# Design review: a minibinder for a UrcA family protein

The target was a UrcA family protein from Pseudomonadota.

Target sequence: MILSLILAFAVQEAPQDELNIEVVGRRLAAISATVSQGAGGKLGCALSETSGYAKLDEQLCRTATACVRKGARDSAGVKACIDKRKPALLADFKRSWRTGQ

Starting binder: DEEEERLEREYKRKKEELLEELYGDPDRYEVEVDVEPDDDDGLIYYIGVKLSEDFRIATDDLIEAVERIGLEVEDYYRFPNGWIFFPARRV

Predicted structure:
């Protein structure tokens, strides 16, 4: 990961950045989120694996809990709702990546 | 740099307060606190706790401990590496 950043700096070409984003996109597509109900109306989110980036993982969980709050009621409904939003999550990640975040 | 120093003071203070609520024994669990600016000139706190395999605290008791230090916990996130994160804001 650190080596990938060094290579991107040295080359200043799109191929390395596209490879990193492709890897993250594949991980994001494979991650499942399980939402459970906690005390006081709070929701807990558990991910099957990490994307490698804590902020993206957090956004995935925020999406999952939002899907439940909007009325997704079973596993299939939650998954469908999350899947519809994964492209936007990846686009936000790409934007942060290009700004050097 | 003044903003970074302010955030550092806040994260250190909240970490110390939480450790007092959780027993103050770092060998039984790990605590991380991060603080970031929020949209409304407020702060958002990311409270992370990882329990050792043989030490259990119910999630609701962790939430209560975070709320005792003056924060309101939102939804929480459990990650595969054993960490539980509690995003929270000042009450």

All structures and binding outcomes described here were computed rather than measured.

## The paired strand and its flanks

Arg78Tyr replaced a binder arginine that lay against target Ala46 and made backbone hydrogen bonds with Cys45 and Leu47. In summary, the predicted effect was neutral, and the starting binder remained the working design. Tyrosine kept the Ala46 contact and the Cys45 bond but lost the Leu47 bond, apparently at little cost.

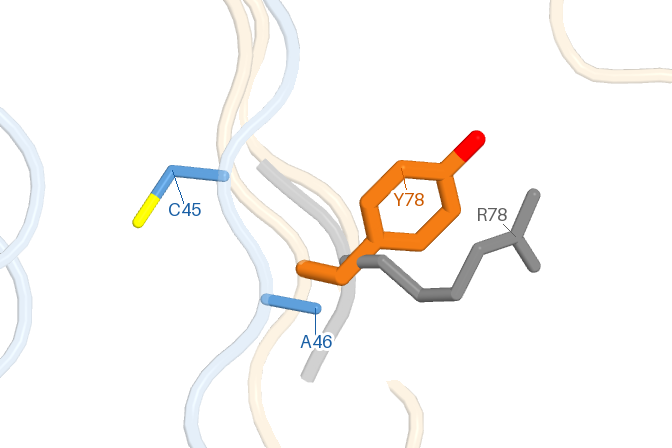
Binder mutation Arg78Tyr, with the old side chain gray, the new one orange, and target Cys45 and Ala46 blue. Only one of the repeated predictions is pictured each time, with dashes for its possible hydrogen bonds; only those that persist from model to model count as bonds in the text.

Phe79Lys exchanged a binder ring that rested on target Leu47 and Asp57. The variant was predicted to bind worse. It could not be placed reliably, perhaps because a flexible, charged chain covers leucine poorly.

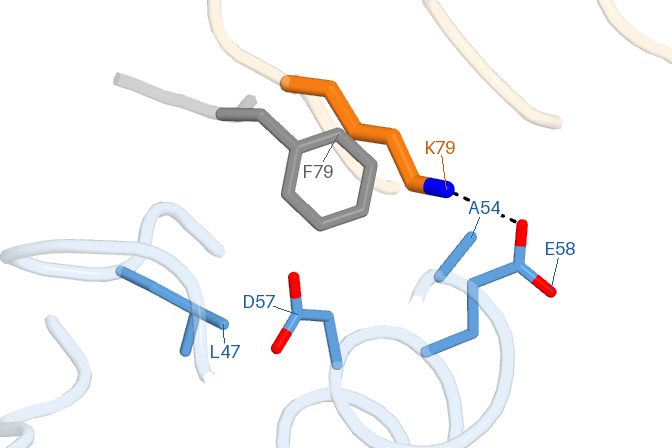
Phe79Lys beside target Leu47, Ala54, Asp57 and Glu58.

Val73Gln altered a binder valine in contact with target Lys42. Modelled binding came out weaker than for the working design. No dependable binding mode emerged; compact valine may suit the hydrocarbon stem of lysine better than a longer, polar residue.

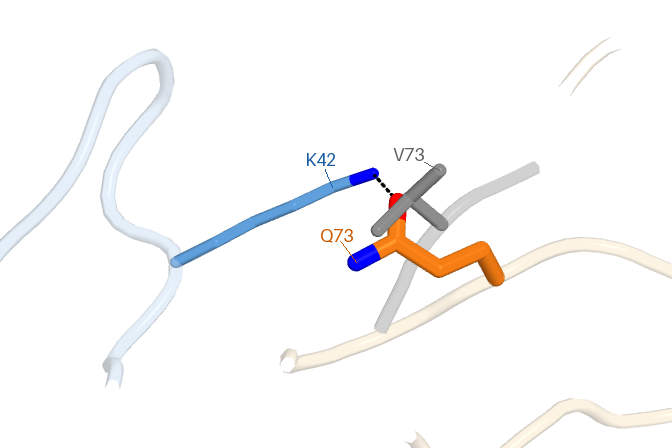
Val73Gln beside target Lys42.

Asp75Pro, Tyr77Phe and Pro80Asp were combined. Binder Asp75 had touched target Leu43 and Thr65, hydrogen-bonded to the Leu43 backbone and formed a salt bridge with Arg69. Binder Tyr77 had met target Glu58 and Cys61, and binder Pro80 target Leu47 and Glu49. The set was a predicted setback. Its placement was uncertain, and although losing the aspartate's polar bonds could have mattered, no mutation could be blamed individually.

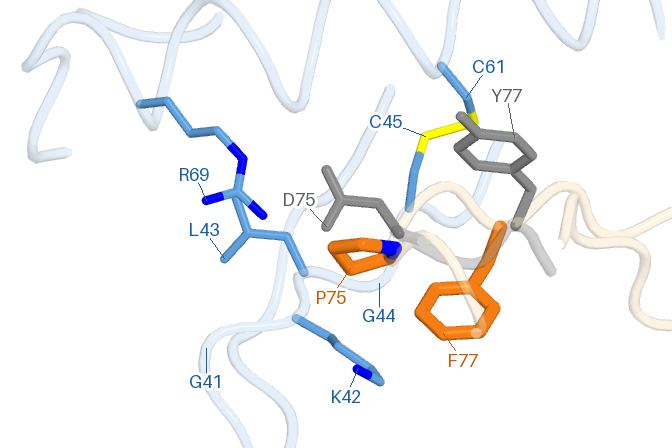
Asp75Pro and Tyr77Phe overlaid on the earlier design's pose, near target Leu43, Cys45, Cys61 and Arg69.

Tyr77Arg changed only the binder tyrosine lying on target Glu58 and Cys61. The model had this variant binding worse. It gave no convincing complex, suggesting that a possible charge pair with Glu58 could not replace the ring.

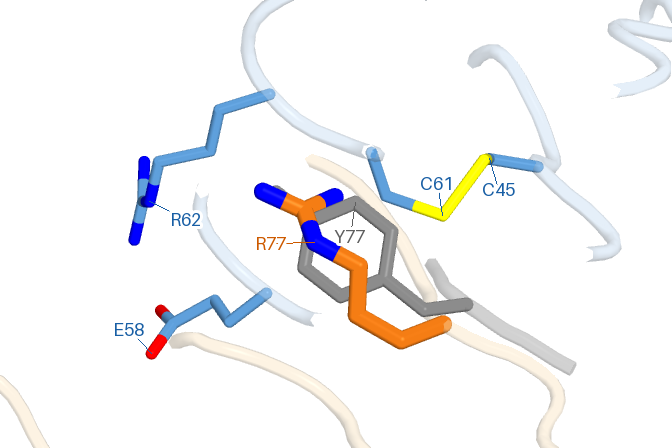
Tyr77Arg overlaid on the earlier design's pose, near target Cys45, Glu58, Cys61 and Arg62.

Val73Trp enlarged the binder residue touching target Lys42. With it, predicted binding was weaker than for the working design. The contacts could not be trusted, but the results for glutamine and tryptophan together implied limited room.

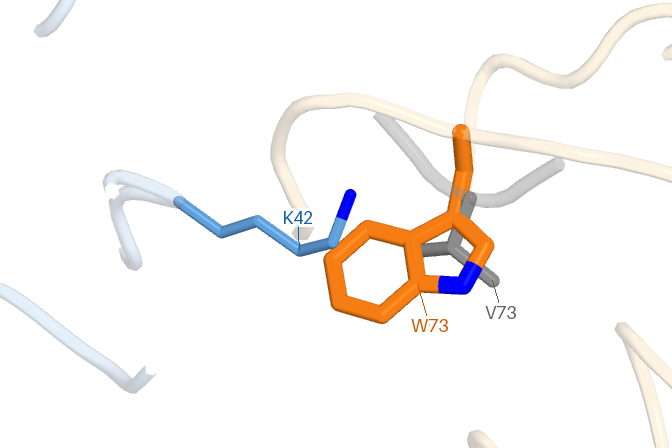
Val73Trp beside target Lys42.

Tyr77Lys put a flexible amine in place of the binder ring on target Glu58 and Cys61. This was a computed setback. As with arginine, the binder's position was unresolved, so the site probably favored a flat surface over a positive charge.

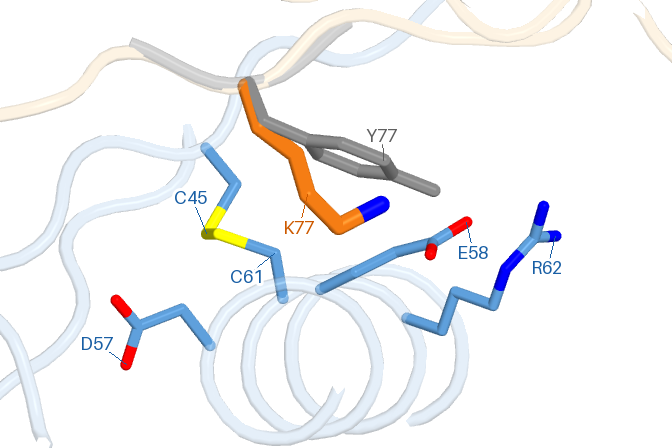
Tyr77Lys overlaid on the earlier design's pose, near target Cys45, Glu58, Cys61 and Arg62.

Arg78Glu reversed the charge of the binder residue that touched target Ala46 and paired with Cys45 and Leu47. It was predicted to bind far better and became the working design. Glutamate kept the backbone bonds and left Ala46, while binder Tyr46 gained a hydrogen bond to target Gln59 and binder Phe85 reached target Glu58. Since tyrosine had removed the positive charge without benefit, reduced bulk or added negative charge may have let the binder seat better.

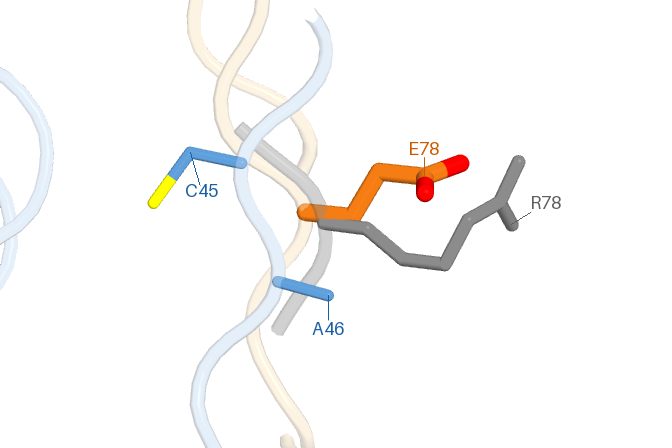
Arg78Glu beside target Cys45 and Ala46.

## The binder's second helix and sheet face

Ile63Leu reshaped a binder helix residue that leaned on target Lys42. Computed binding came out far weaker than for the working design. No reliable complex remained to explain so large an effect from moving a side-chain branch.

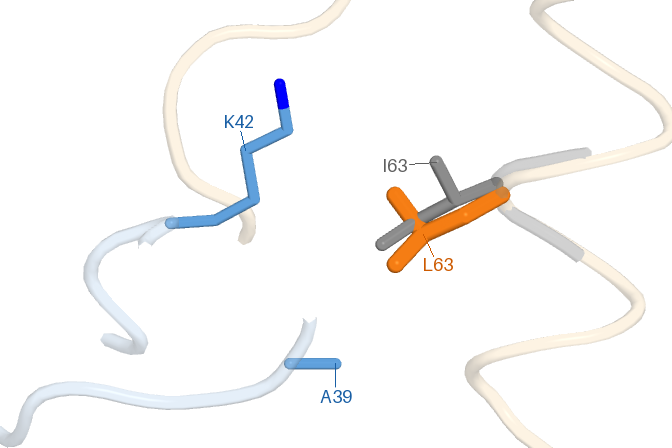
Ile63Leu overlaid on the earlier design's pose, near target Ala39 and Lys42.

Tyr46Phe, Asp60Leu and Glu78Val came together. Binder Tyr46 had touched target Glu58 and hydrogen-bonded to Gln59 and Arg62. Binder Asp60 had grazed target Ala39, and binder Glu78 had paired with target Cys45 and Leu47. The result was a predicted improvement, and all three were carried forward.

Phe46 kept only the Glu58 contact, Leu60 brushed target Ala39 and Gly40, and Val78 preserved the pairing. Binder Thr59 reached Ala39, while binder Glu36 lost its salt bridge to target Lys55. Valine's preference for strands may have helped, but its effect was not isolated.

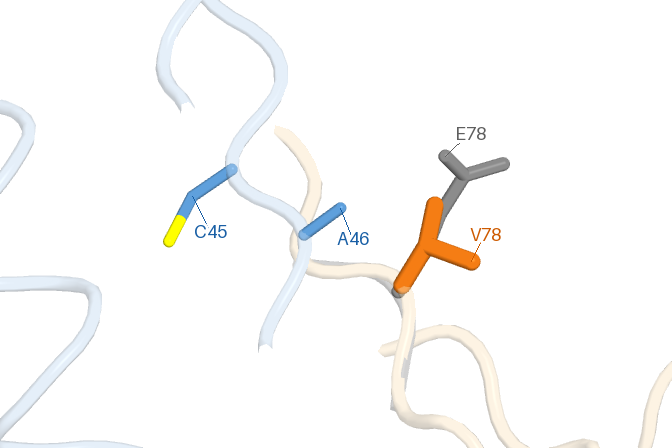
Glu78Val beside target Cys45 and Ala46.

Phe46Tyr restored the hydroxyl to the binder ring on target Glu58. The variant was expected to bind about as well, so phenylalanine stayed. Hydrogen bonds to target Gln59 and Arg62 returned, while binder Ile44 lost contact with Arg62. The hydroxyl seemed dispensable, pointing to position 60, 78 or both for the preceding gain.

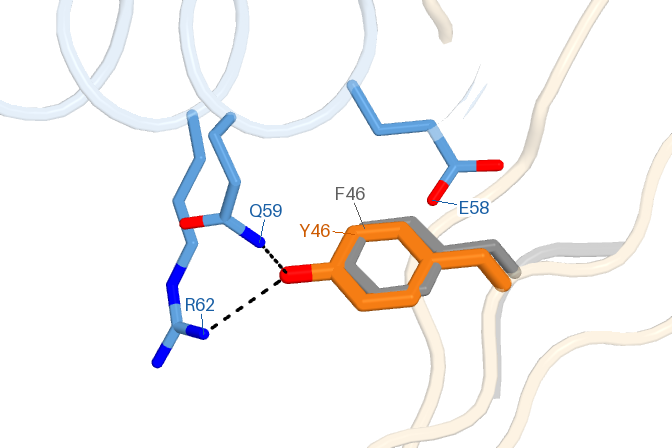
Phe46Tyr beside target Glu58, Gln59 and Arg62.

## The pairing strand, its loops and neighboring contacts

Asp75Glu lengthened a binder side chain that hydrogen-bonded to target Thr65 and the Leu43 backbone and formed a salt bridge with Arg69. Predicted binding came out about equal, leaving the working design unchanged. Glutamate lost the Leu43 bond but held Thr65 and Arg69. Among shifts elsewhere, new salt bridges from binder Asp34 and Glu36 to target Lys55 may have offset the losses.

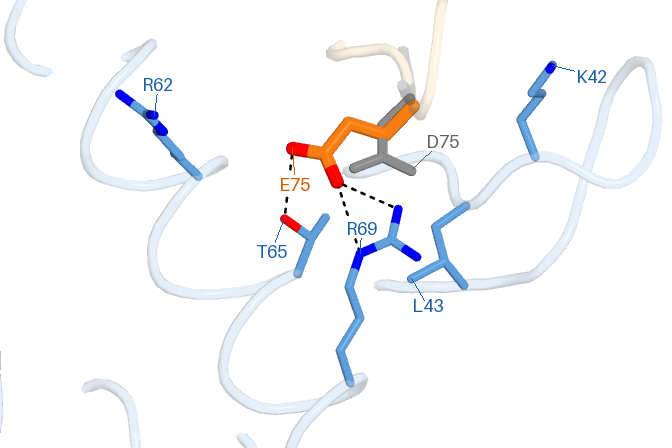
Asp75Glu beside target Leu43, Thr65 and Arg69.

Glu74Tyr, Tyr76Trp and Phe79His were made jointly. Binder Glu74 had skimmed target Lys42 and Arg69. Binder Tyr76 had covered target Gly38, Ala39 and Lys42 through Gly44, bonding to the backbones of Ala39, Leu43 and Cys45. Binder Phe79 had rested on target Leu47, Asp57 and Glu58. The prediction was a large setback.

Tyr74 remained peripheral, Trp76 kept the strand pairing but lost Ala39, and His79 lost Glu58. Either ring replacement might have loosened the fit.

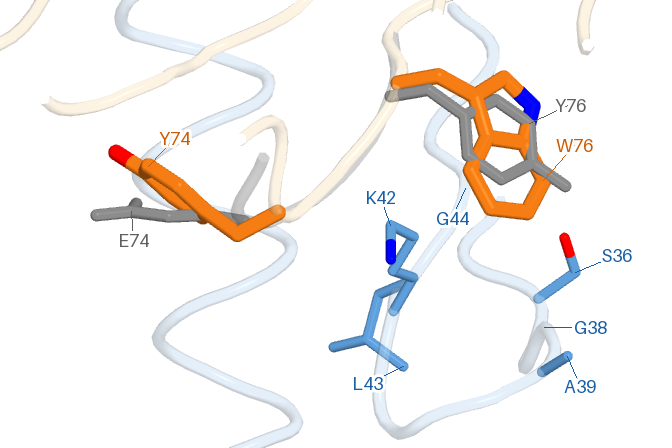
Tyr76Trp and Glu74Tyr beside target Gly38, Ala39, Lys42, Leu43 and Gly44.

Phe46Asp, Leu60Val and Phe79Leu changed the binder's ring on target Glu58, its light contact with Ala39 and Gly40, and its ring over Leu47, Asp57 and Glu58, respectively. This variant was modelled as binding far worse. Asp46 formed a salt bridge with target Lys55 but sat against the like-charged Glu58, Val60 stayed marginal, and Leu79 no longer reached Glu58. Charge repulsion and lost aromatic packing were both plausible causes.

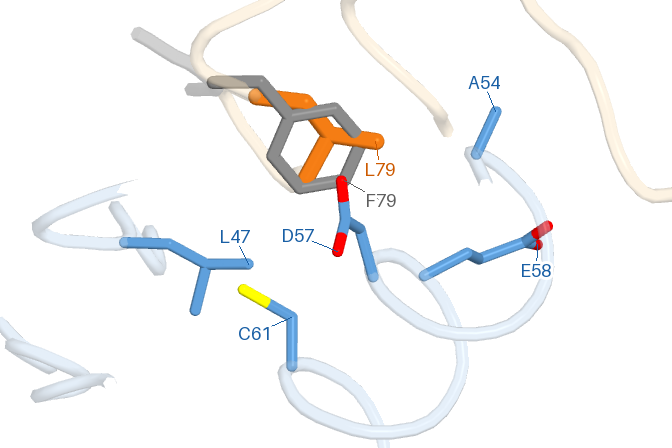
Phe79Leu beside target Leu47, Asp57, Glu58 and Cys61.

Val78Asn placed a small amide where the binder's backbone paired with target Cys45 and Leu47. Predicted binding came out stronger, and this became the working design. The pairing persisted, binder Tyr77 gained contact with Cys45 and binder Asp34 with target Lys55, and binder Glu36 lost a hydrogen bond to target Gln59. Asparagine's own contacts did not explain the gain, which may have reflected a subtle reseating.

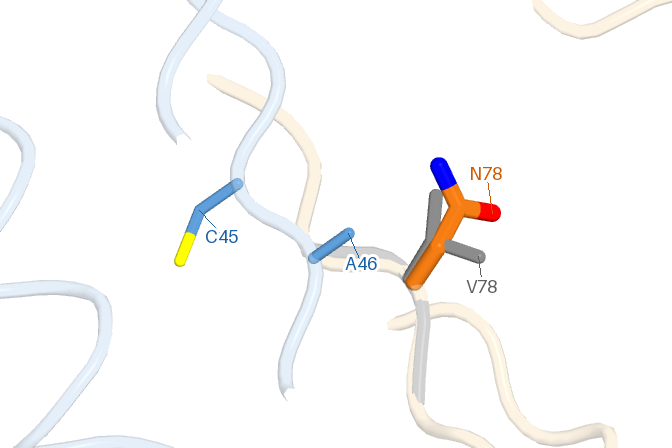
Val78Asn beside target Cys45 and Ala46.

Ile63Thr made the binder residue against target Lys42 smaller and more polar. It amounted to a predicted setback. Threonine held no lasting contact, binder Val73 lost its backbone hydrogen bond to Lys42, and binder Tyr76 stopped packing against target Leu43. Together with the leucine result, this suggested that isoleucine's shape mattered as well as its hydrophobicity.

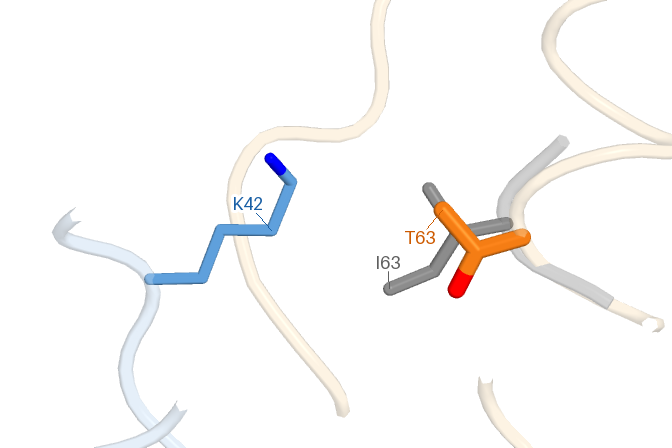
Ile63Thr beside target Lys42.

Phe79Asn, Pro80His and Phe85Arg were introduced together. Binder Phe79 had covered target Leu47, Asp57, Glu58 and Cys61; binder Pro80 had met target Leu47 and Glu49; and binder Phe85 had touched Glu58. The variant was predicted to bind far worse.

Asn79 merely grazed Asp57, His80 touched Glu49 and hydrogen-bonded to the Leu47 backbone, and Arg85 stayed on Glu58. Lost packing at position 79 was a likely contributor, consistent with Phe79Lys, though the other mutations could have shared the cost.

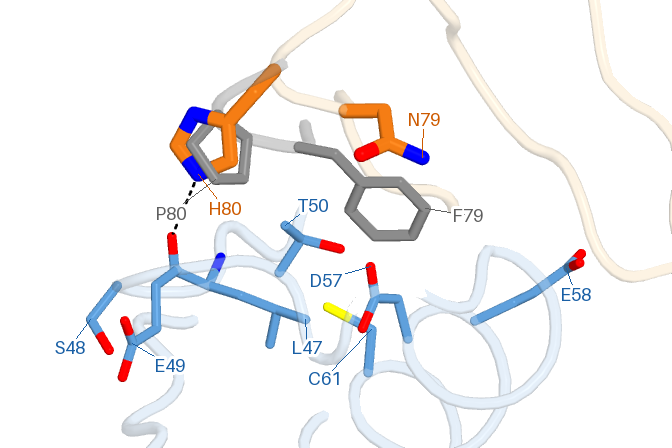
Pro80His and Phe79Asn beside target Leu47, Glu49, Asp57, Glu58 and Cys61.

## The interface as a whole

The best design carried Tyr46Phe, Asp60Leu and Arg78Asn, and was predicted to bind far better than the start, with a confidently modelled interface.

Final binder: DEEEERLEREYKRKKEELLEELYGDPDRYEVEVDVEPDDDDGLIYFIGVKLSEDFRIATLDLIEAVERIGLEVEDYYNFPNGWIFFPARRV

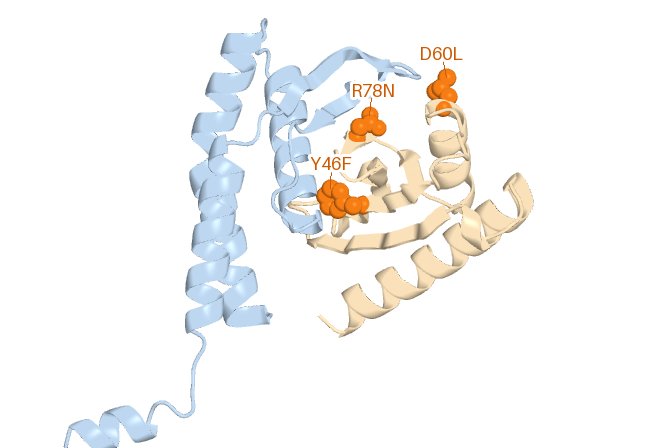
The final complex, with the target pale blue, the binder pale orange, and side chains that differ from the start as orange spheres.

The predictions favored a binder strand pairing with target Leu43, Cys45 and Leu47 through the backbones of binder positions 76 and 78. At 78, asparagine served in the best design, while bulky arginine and tyrosine did least well. Binder Tyr76, Tyr77 and Phe79 supplied broad aromatic packing, the first on the target's strands and the others reaching its helix around Glu58 and Cys61. Tyr76, like Pro80, was only changed in combination, so its importance was less certain.

Around this core, the predictions favored the branched, nonpolar binder residues Ile63 and Val73 against target Lys42. They accepted either acidic residue at binder position 75, facing target Arg69, and either phenylalanine or tyrosine at 46, on target Glu58. They argued against positive charges at binder positions 77 and 79, larger residues at 73, and even modest changes of shape at 63.